Walking a Small Helical Binder Across a Tyrosine- and Lysine-Rich Patch of a Tail Tube Protein

The target is a tail tube protein from a viral metagenome, and the sequence used here may be just one domain of it. Proteins of this family stack into the hollow tube through which a phage passes its DNA. The patch of interest poses a mixed chemical problem: large aromatic rings, which favor flat, greasy partners, lie close to several positively charged lysines, which favor acids, and the exposed backbone offers hydrogen bonds to any polar group that can reach it. A binder has to serve all three needs with a few helices. The structures and the verdicts below are all computed, not measured: each variant is judged from its predicted complex with the target.

Target sequence: MYDGEQLKYGQVSGGEGGFSVVVAADQTIPAASGKFVKRTGASTATVTLMGAGDTEPMGHLEIEEVTDTSTDGTEVRKCVDDLTAVFRIPINGGTFYEYMKGKKCDLSIASTIQGAALNSTADGVVIIVEGDETNSKWVDVRLNPAKMAQVATA

Starting binder, 81 residues: SLEEEARRAEGARLLRAALREIVESPGLTKEELREILLSYHNRIMEVSDDYANSPEYFAIMDRLYEAADADEMRAVARENL

Predicted structure:
Amino acid sequence: MYDGEQLKYGQVSGGEGGFSVVVAADQTIPAASGKFVKRTGASTATVTLMGAGDTEPMGHLEIEEVTDTSTDGTEVRKCVDDLTAVFRIPINGGTFYEYMKGKKCDLSIASTIQGAALNSTADGVVIIVEGDETNSKWVDVRLNPAKMAQVATA
Amino acid sequence: SLEEEARRAEGARLLRAALREIVESPGLTKEELREILLSYHNRIMEVSDDYANSPEYFAIMDRLYEAADADEMRAVARENL
Repeated sequence: MYDGEQLKYGQVSGGEGGFSVVVAADQTIPAASGKFVKRTGASTATVTLMGAGDTEPMGHLEIEEVTDTSTDGTEVRKCVDDLTAVFRIPINGGTFYEYMKGKKCDLSIASTIQGAALNSTADGVVIIVEGDETNSKWVDVRLNPAKMAQVATA
Repeated sequence: SLEEEARRAEGARLLRAALREIVESPGLTKEELREILLSYHNRIMEVSDDYANSPEYFAIMDRLYEAADADEMRAVARENL
């Protein structure tokens, strides 16, 4: 990942189980952004980027970036919902400390960049697995099973 | 449930034990105090995931980790006993 290339955000380990989704119109999701998505609305098939206050993630898009969607249905992408998958996203709030491994946190959007809000847990949609101990620029997170398939066995 | 409340109470007890140990360890560096704190944190997570992910827990842990030196870390710990 750091072998002379730009720091890349996205899946860093784990399984790639998922399904196809349609990205909603008017989405721009930069390469450096996390790409966790929610259903745009209760009766729509499209997904949109999750921000603060959003719960029930569909998964994380398997794509380097979404440059601009002007019309629903122009972007069909794989959405990874594998609970073993680990994704690197930027930090939008707080400082990563080693005690945060295993901690839940929220997502937020700042200037089109979805990232971790480390000390916000009202949504609790991801679980921190690792983090940038040197520069506090990124965390590696997993989907919180309780927020996805809340009663997967029921 | 009563089990969840008991686990949460044990988590809080472990945090207080960590704070007490920090206060009662003169001469340790900030890094050494952080090692003590991390050891307790791991135990707290094992006993109560709910407590370890609570806002009140984060507030204390962040202040302890933000401390500039061991004396400040002990002061923060003392304030929260």

On the target, the patch runs through Y97, E98, Y99, M100, K101, G102, K103 and K104, with N119 and T121 alongside. On the starting binder, helix 2 supplies L38 and H41, which sit against Y99. Helix 3 supplies D49, which forms a salt bridge with K104, and N53, which hydrogen-bonds to the backbone of K104. Helix 4 supplies F58, M61, D62, Y65 and E66, which cover the two tyrosines. Each variant below carries one swap, made in the working design of that moment.

The first variant is D62→N, on helix 4. The aspartate makes a hydrogen bond to the target's Y99. It seems that this swap, placed in the working design, is highly favorable to predicted binding. N62 keeps the hydrogen bond to Y99, adds one to N119 and rests against Y97. A likely reason is that a neutral amide can both donate and accept hydrogen bonds, which suits polar neighbors. N62 is carried forward.

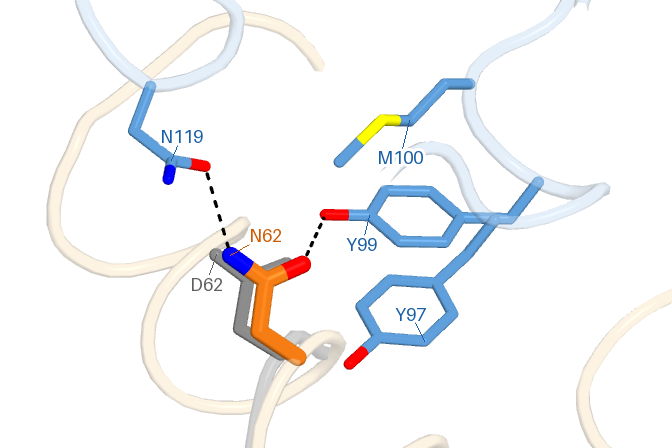
D62→N in close-up, with the old side chain in gray, the new one in orange and target residues Y97, Y99, M100 and N119 in blue. Each close-up shows one of several predicted models, with close polar atoms joined by dashes; the text counts only contacts that most of the models share.

Next comes L15→F, on helix 1, where the leucine has no steady contact with the target. The L15→F variant is predicted to engage the target more strongly than the working design does, by a clear margin. Yet F15 has no steady contact with the target either, so the interface doesn't explain the gain. A change within the binder itself is possible, but the contacts can't show it. F15 joins N62 in the working design.

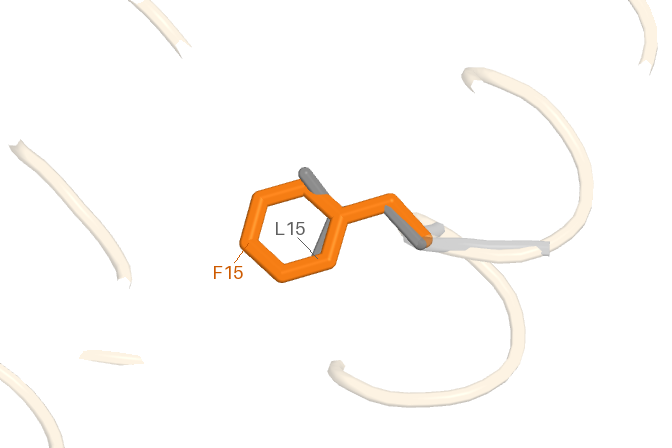
L15→F in close-up, with no target residue near enough to be drawn.

M73→Q is on helix 5, and M73 also has no steady contact with the target. The modeled complex suggests that this swap greatly loosens binding compared with the working design. Q73 touches nothing on the target, though a hydrogen bond between the binder's E66 and the target's Y97 disappears. Perhaps a polar glutamine is a poor substitute for a greasy methionine within the binder's own fold, but the contacts don't settle it. M73 stays.

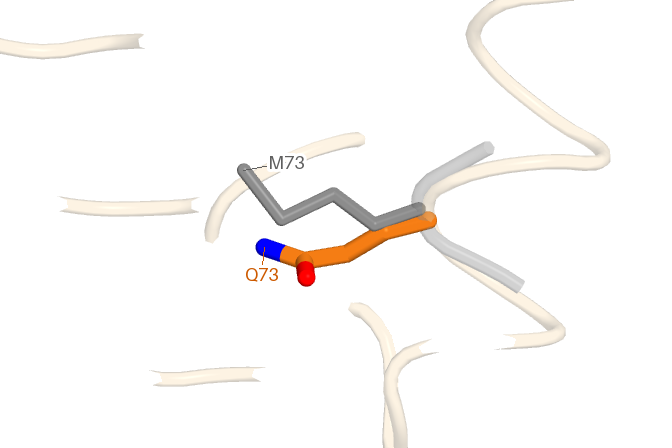
M73→Q in close-up, with no target residue near enough to be drawn.

M45→G is on helix 2, where the methionine only grazes K101 and G102 of the target. It seems that this swap is strongly unfavorable to predicted binding. G45 makes no steady contact, and the effects spread: L38 comes away from E98, and N53 loses its hydrogen bond to the backbone of K104 while settling against T121. Glycine has no side chain and makes helices more flexible, which may be why neighboring contacts shift. M45 stays.

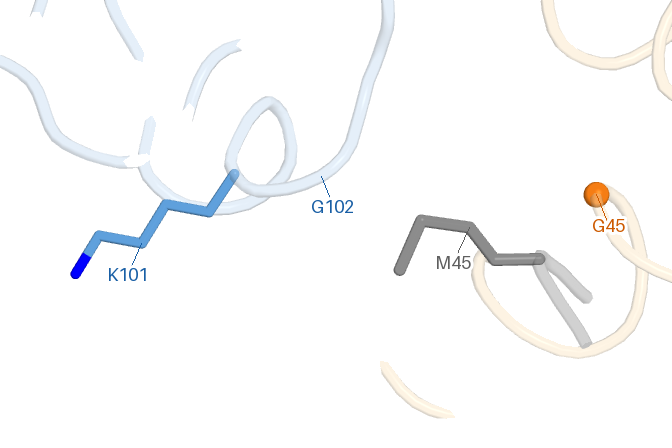
M45→G in close-up, with target residues K101 and G102.

N53→E is on helix 3. In the working design, the N53 side chain lies against K104 and hydrogen-bonds to that residue's backbone, while N53's own backbone hydrogen-bonds to T121. The N53→E variant is predicted to engage the target less strongly than the working design does. E53 still lies against K104, but both hydrogen bonds are gone, as is the D49 salt bridge with K104, and F58 trades Y99 for T121. It may be that a negative charge near a lysine doesn't make up for the bonds the amide had been making. N53 stays.

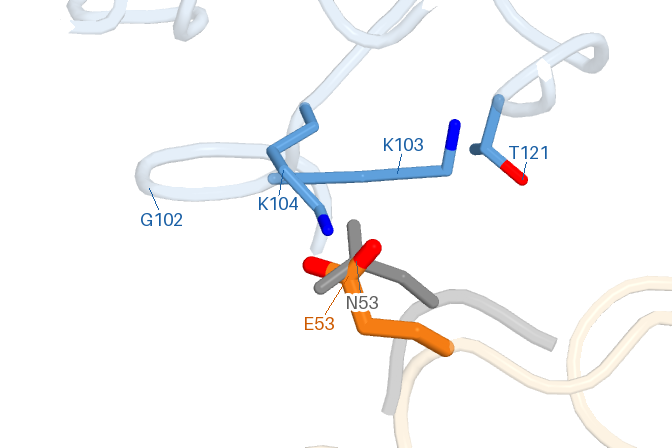
N53→E in close-up, with target residues G102, K103, K104 and T121.

D49→R is one helical stretch earlier, also on helix 3, and replaces the acid that forms a salt bridge with K104. The modeled complex suggests that this swap greatly loosens binding compared with the working design. The model doesn't place R49 reliably, so no new contact can be read from it. The simplest inference is charge: arginine and lysine are both positive, so an attraction becomes a repulsion. D49 stays.

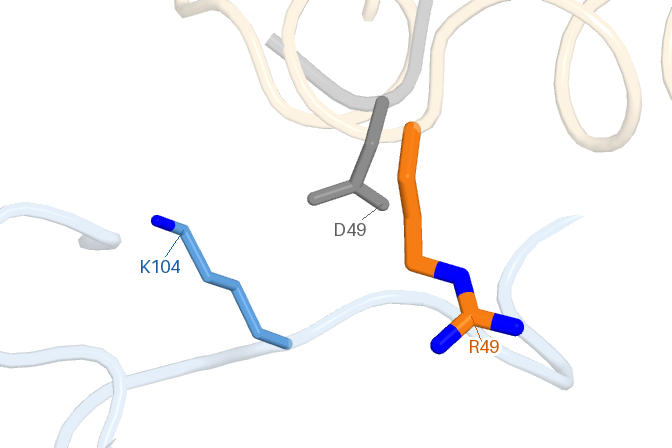
D49→R in close-up, with target residue K104.

M45→H returns to helix 2, where M45 grazes K101 and G102. It seems that this swap is strongly unfavorable to predicted binding. H45 does rest against G102, but the hydrogen bond from E66 to Y97 is lost. Like glycine, histidine lacks methionine's long, flexible, greasy side chain, and that may be what this position misses. M45 stays.

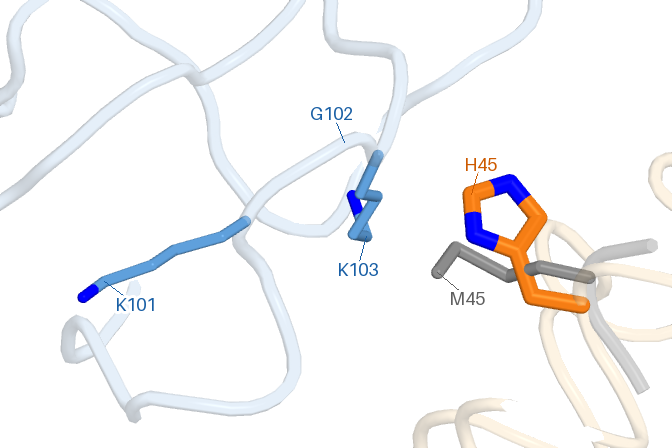
M45→H in close-up, with target residues K101, G102 and K103.

H41→N is on helix 2. H41 lies against Y99 and hydrogen-bonds to its backbone. The H41→N variant is predicted to engage the target more strongly than the working design does, by a clear margin. N41 keeps both contacts with Y99 and adds a hydrogen bond to K103. Around it, M45 and A52 now touch K103 and F58 reaches T121, while E66 loses its hydrogen bond to Y97. The smaller amide probably suits a spot between a backbone and a lysine. N41 is carried forward with N62 and F15.

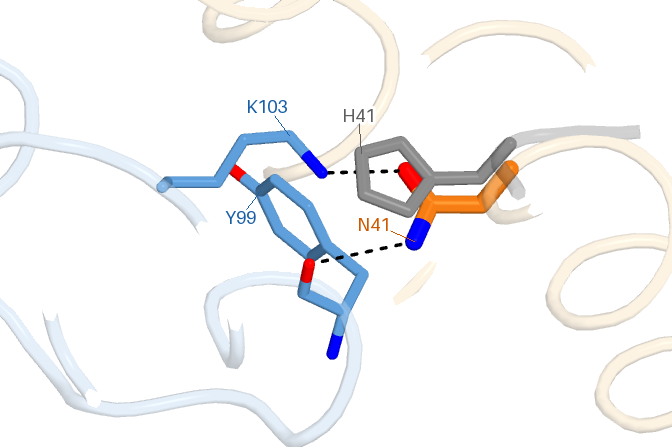
H41→N in close-up, with target residues Y99 and K103.

F58→N is on helix 4, where the phenylalanine packs against Y99, K103, N119 and T121. The modeled complex suggests that this swap loosens binding compared with the working design. The N58 side chain takes over none of that packing; what remains is a hydrogen bond from its backbone to Y99. N41 also loses its bond to K103, and M45 loses G102. A small polar group probably can't replace the broad greasy surface of a ring. F58 stays.

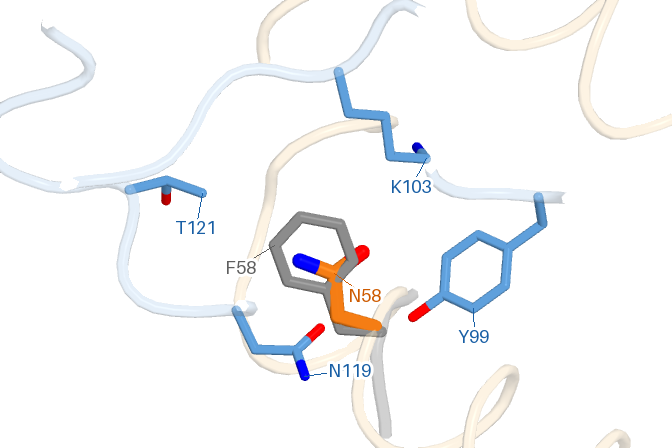
F58→N in close-up, with target residues Y99, K103, N119 and T121.

F58→A tests the same phenylalanine and its four neighbors on the target. It seems that this swap is unfavorable to predicted binding. Again only a backbone hydrogen bond to Y99 is left at position 58, while M45 loses G102 and N62 loses its hydrogen bond to N119. Alanine is greasy but very small, so lost size is the likely cause. F58 stays.

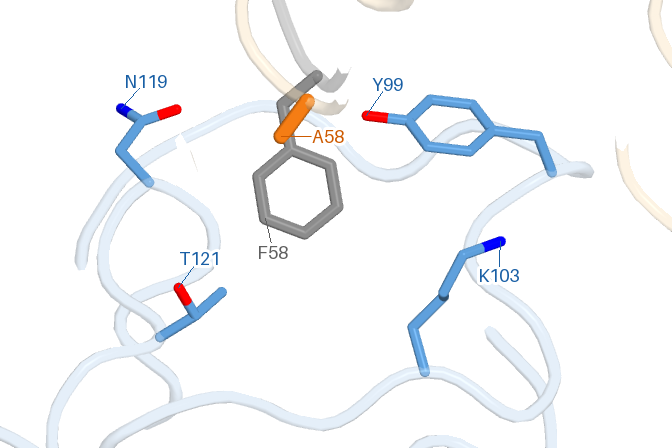
F58→A in close-up, with target residues Y99, K103, N119 and T121.

A52→D is on helix 3, where the alanine lies against K103. The A52→D variant is predicted to engage the target less strongly than the working design does. D52 does form a salt bridge with K103, and E66 regains its hydrogen bond to Y97. But N41 no longer packs on Y99, and both M45 and F58 come away from K103. The new charge pair may cost more in neighboring packing than it returns. A52 stays.

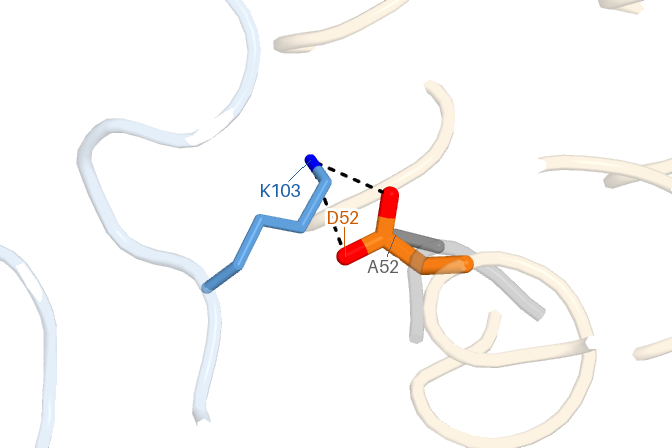
A52→D in close-up, with target residue K103.

F58→Y keeps the ring at position 58 and adds a hydroxyl. F58 packs on Y99, K103, N119 and T121. The modeled complex suggests that this swap greatly loosens binding compared with the working design. Y58 still touches K103 and T121 and hydrogen-bonds to the backbone of K104, but its packing on Y99 and N119 is gone. Perhaps the added polar group fits poorly where a purely greasy ring had been. F58 stays.

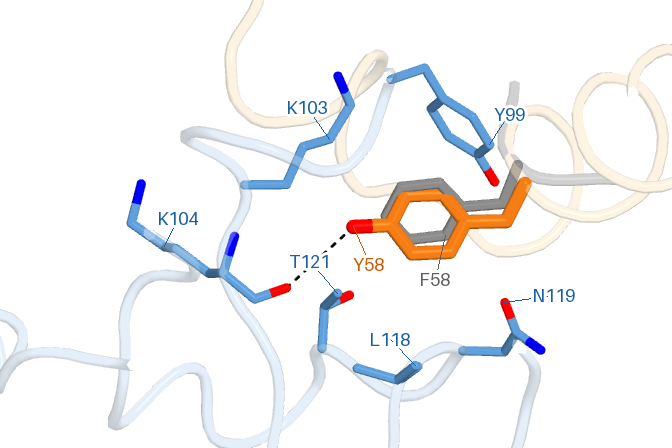
F58→Y in close-up, with target residues Y99, K103, K104, L118, N119 and T121.

N53→H is on helix 3. N53 now lies against K103 and K104, with its side chain bonded to the backbone of K104 and its own backbone bonded to T121. It seems that this swap is inconsequential for predicted binding. H53 keeps the K104 bond and the lysine packing, and it packs on T121 instead of bonding to it. M45 loses G102 and A52 loses K103. Histidine is also polar, which may be why it can stand in for asparagine. With no gain, N53 stays.

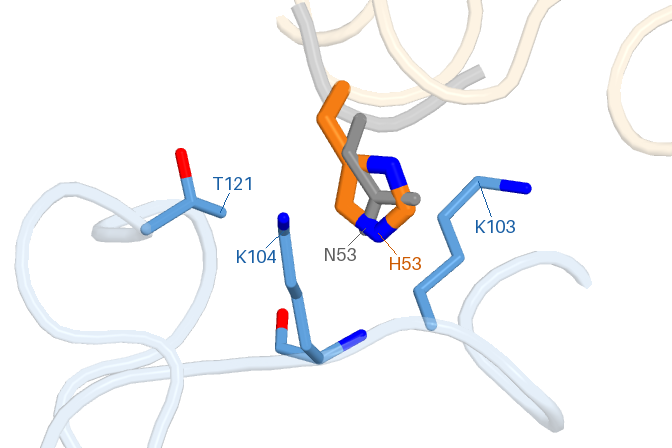
N53→H in close-up, with target residues K103, K104 and T121.

N62→W is on helix 4, where N62 packs on Y97 and hydrogen-bonds to Y99 and N119. The N62→W variant is predicted to engage the target far less strongly than the working design does. The model gives W62 no dependable position, so its contacts can't be read. Tryptophan is much bulkier than asparagine and can't offer the same pair of hydrogen bonds, which is a plausible cause. N62 stays.

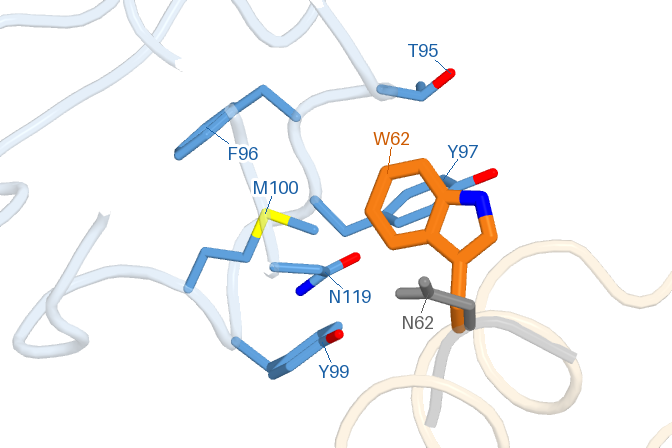
N62→W in close-up, with the variant laid onto the earlier design's pose and target residues T95, F96, Y97, Y99, M100 and N119.

E66→I is further along helix 4, where the glutamate lies against Y97. The modeled complex suggests that this swap does not change binding compared with the working design. I66 makes only marginal contact with Y97. Losing the glutamate's contact costs little in the prediction, so this position probably contributes little. E66 stays.

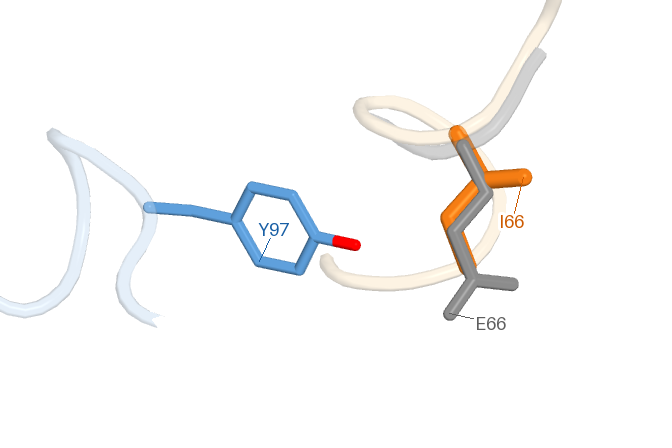
E66→I in close-up, with target residue Y97.

F58→Q places a longer amide where F58 packs on Y99, K103, N119 and T121. It seems that this swap is unfavorable to predicted binding. Q58 keeps only a backbone hydrogen bond to Y99, and A52 comes away from K103. Glutamine has more reach than asparagine, but it is still polar and has no ring, which probably explains the similar result. F58 stays.

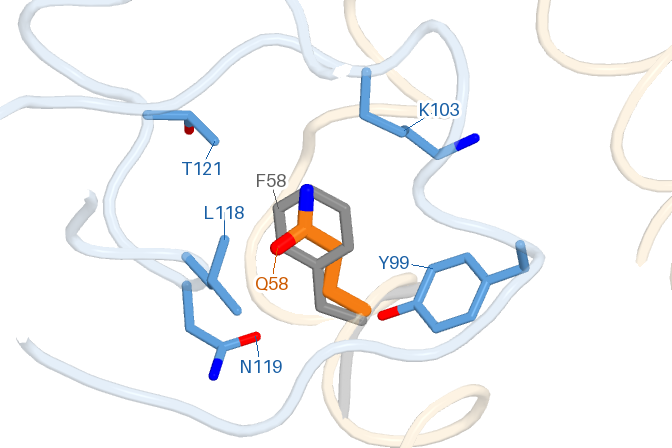
F58→Q in close-up, with target residues Y99, K103, L118, N119 and T121.

The overall best is therefore the starting binder with D62→N/L15→F/H41→N, predicted to engage the target far more strongly than the start does.

Best design: SLEEEARRAEGARLFRAALREIVESPGLTKEELREILLSYNNRIMEVSDDYANSPEYFAIMNRLYEAADADEMRAVARENL

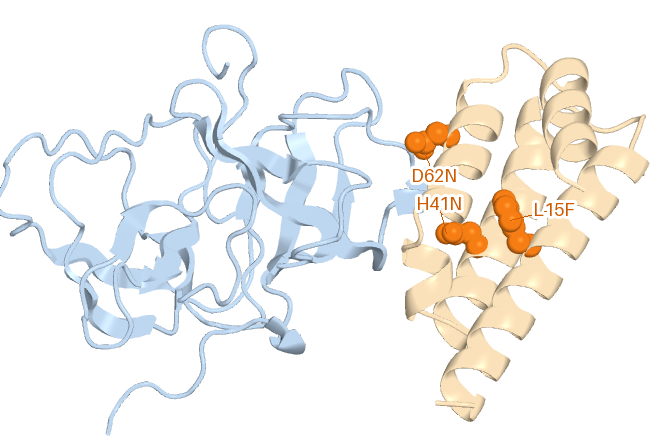
The whole complex, with the target in pale blue, the binder in pale orange and the side chains that differ from the start as orange spheres.

What does this target want from a binder? The predictions favor a greasy, unadorned ring at position 58, against Y99, K103, N119 and T121; asparagine, glutamine, alanine and even tyrosine all do worse there. They favor neutral amides at 62 and 41, where asparagine bonds to Y99 and its surroundings, and they disfavor bulk at 62. Position 53 wants a polar side chain that bonds to the backbone of K104: asparagine and histidine serve equally, glutamate does not. Position 49 favors an acid facing K104, and a positive charge there is best avoided. But more acid isn't always better near these lysines, as 52 and 53 both show; small alanine is preferred at 52. Position 45 favors methionine over glycine or histidine, despite its modest contacts. Position 66 is tolerant.

Two preferences, phenylalanine at 15 and methionine at 73, lie away from the interface and remain unexplained. L38, Y57, M61 and Y65 also touch the patch, mostly its tyrosines, but they were never varied, so their importance is only presumed.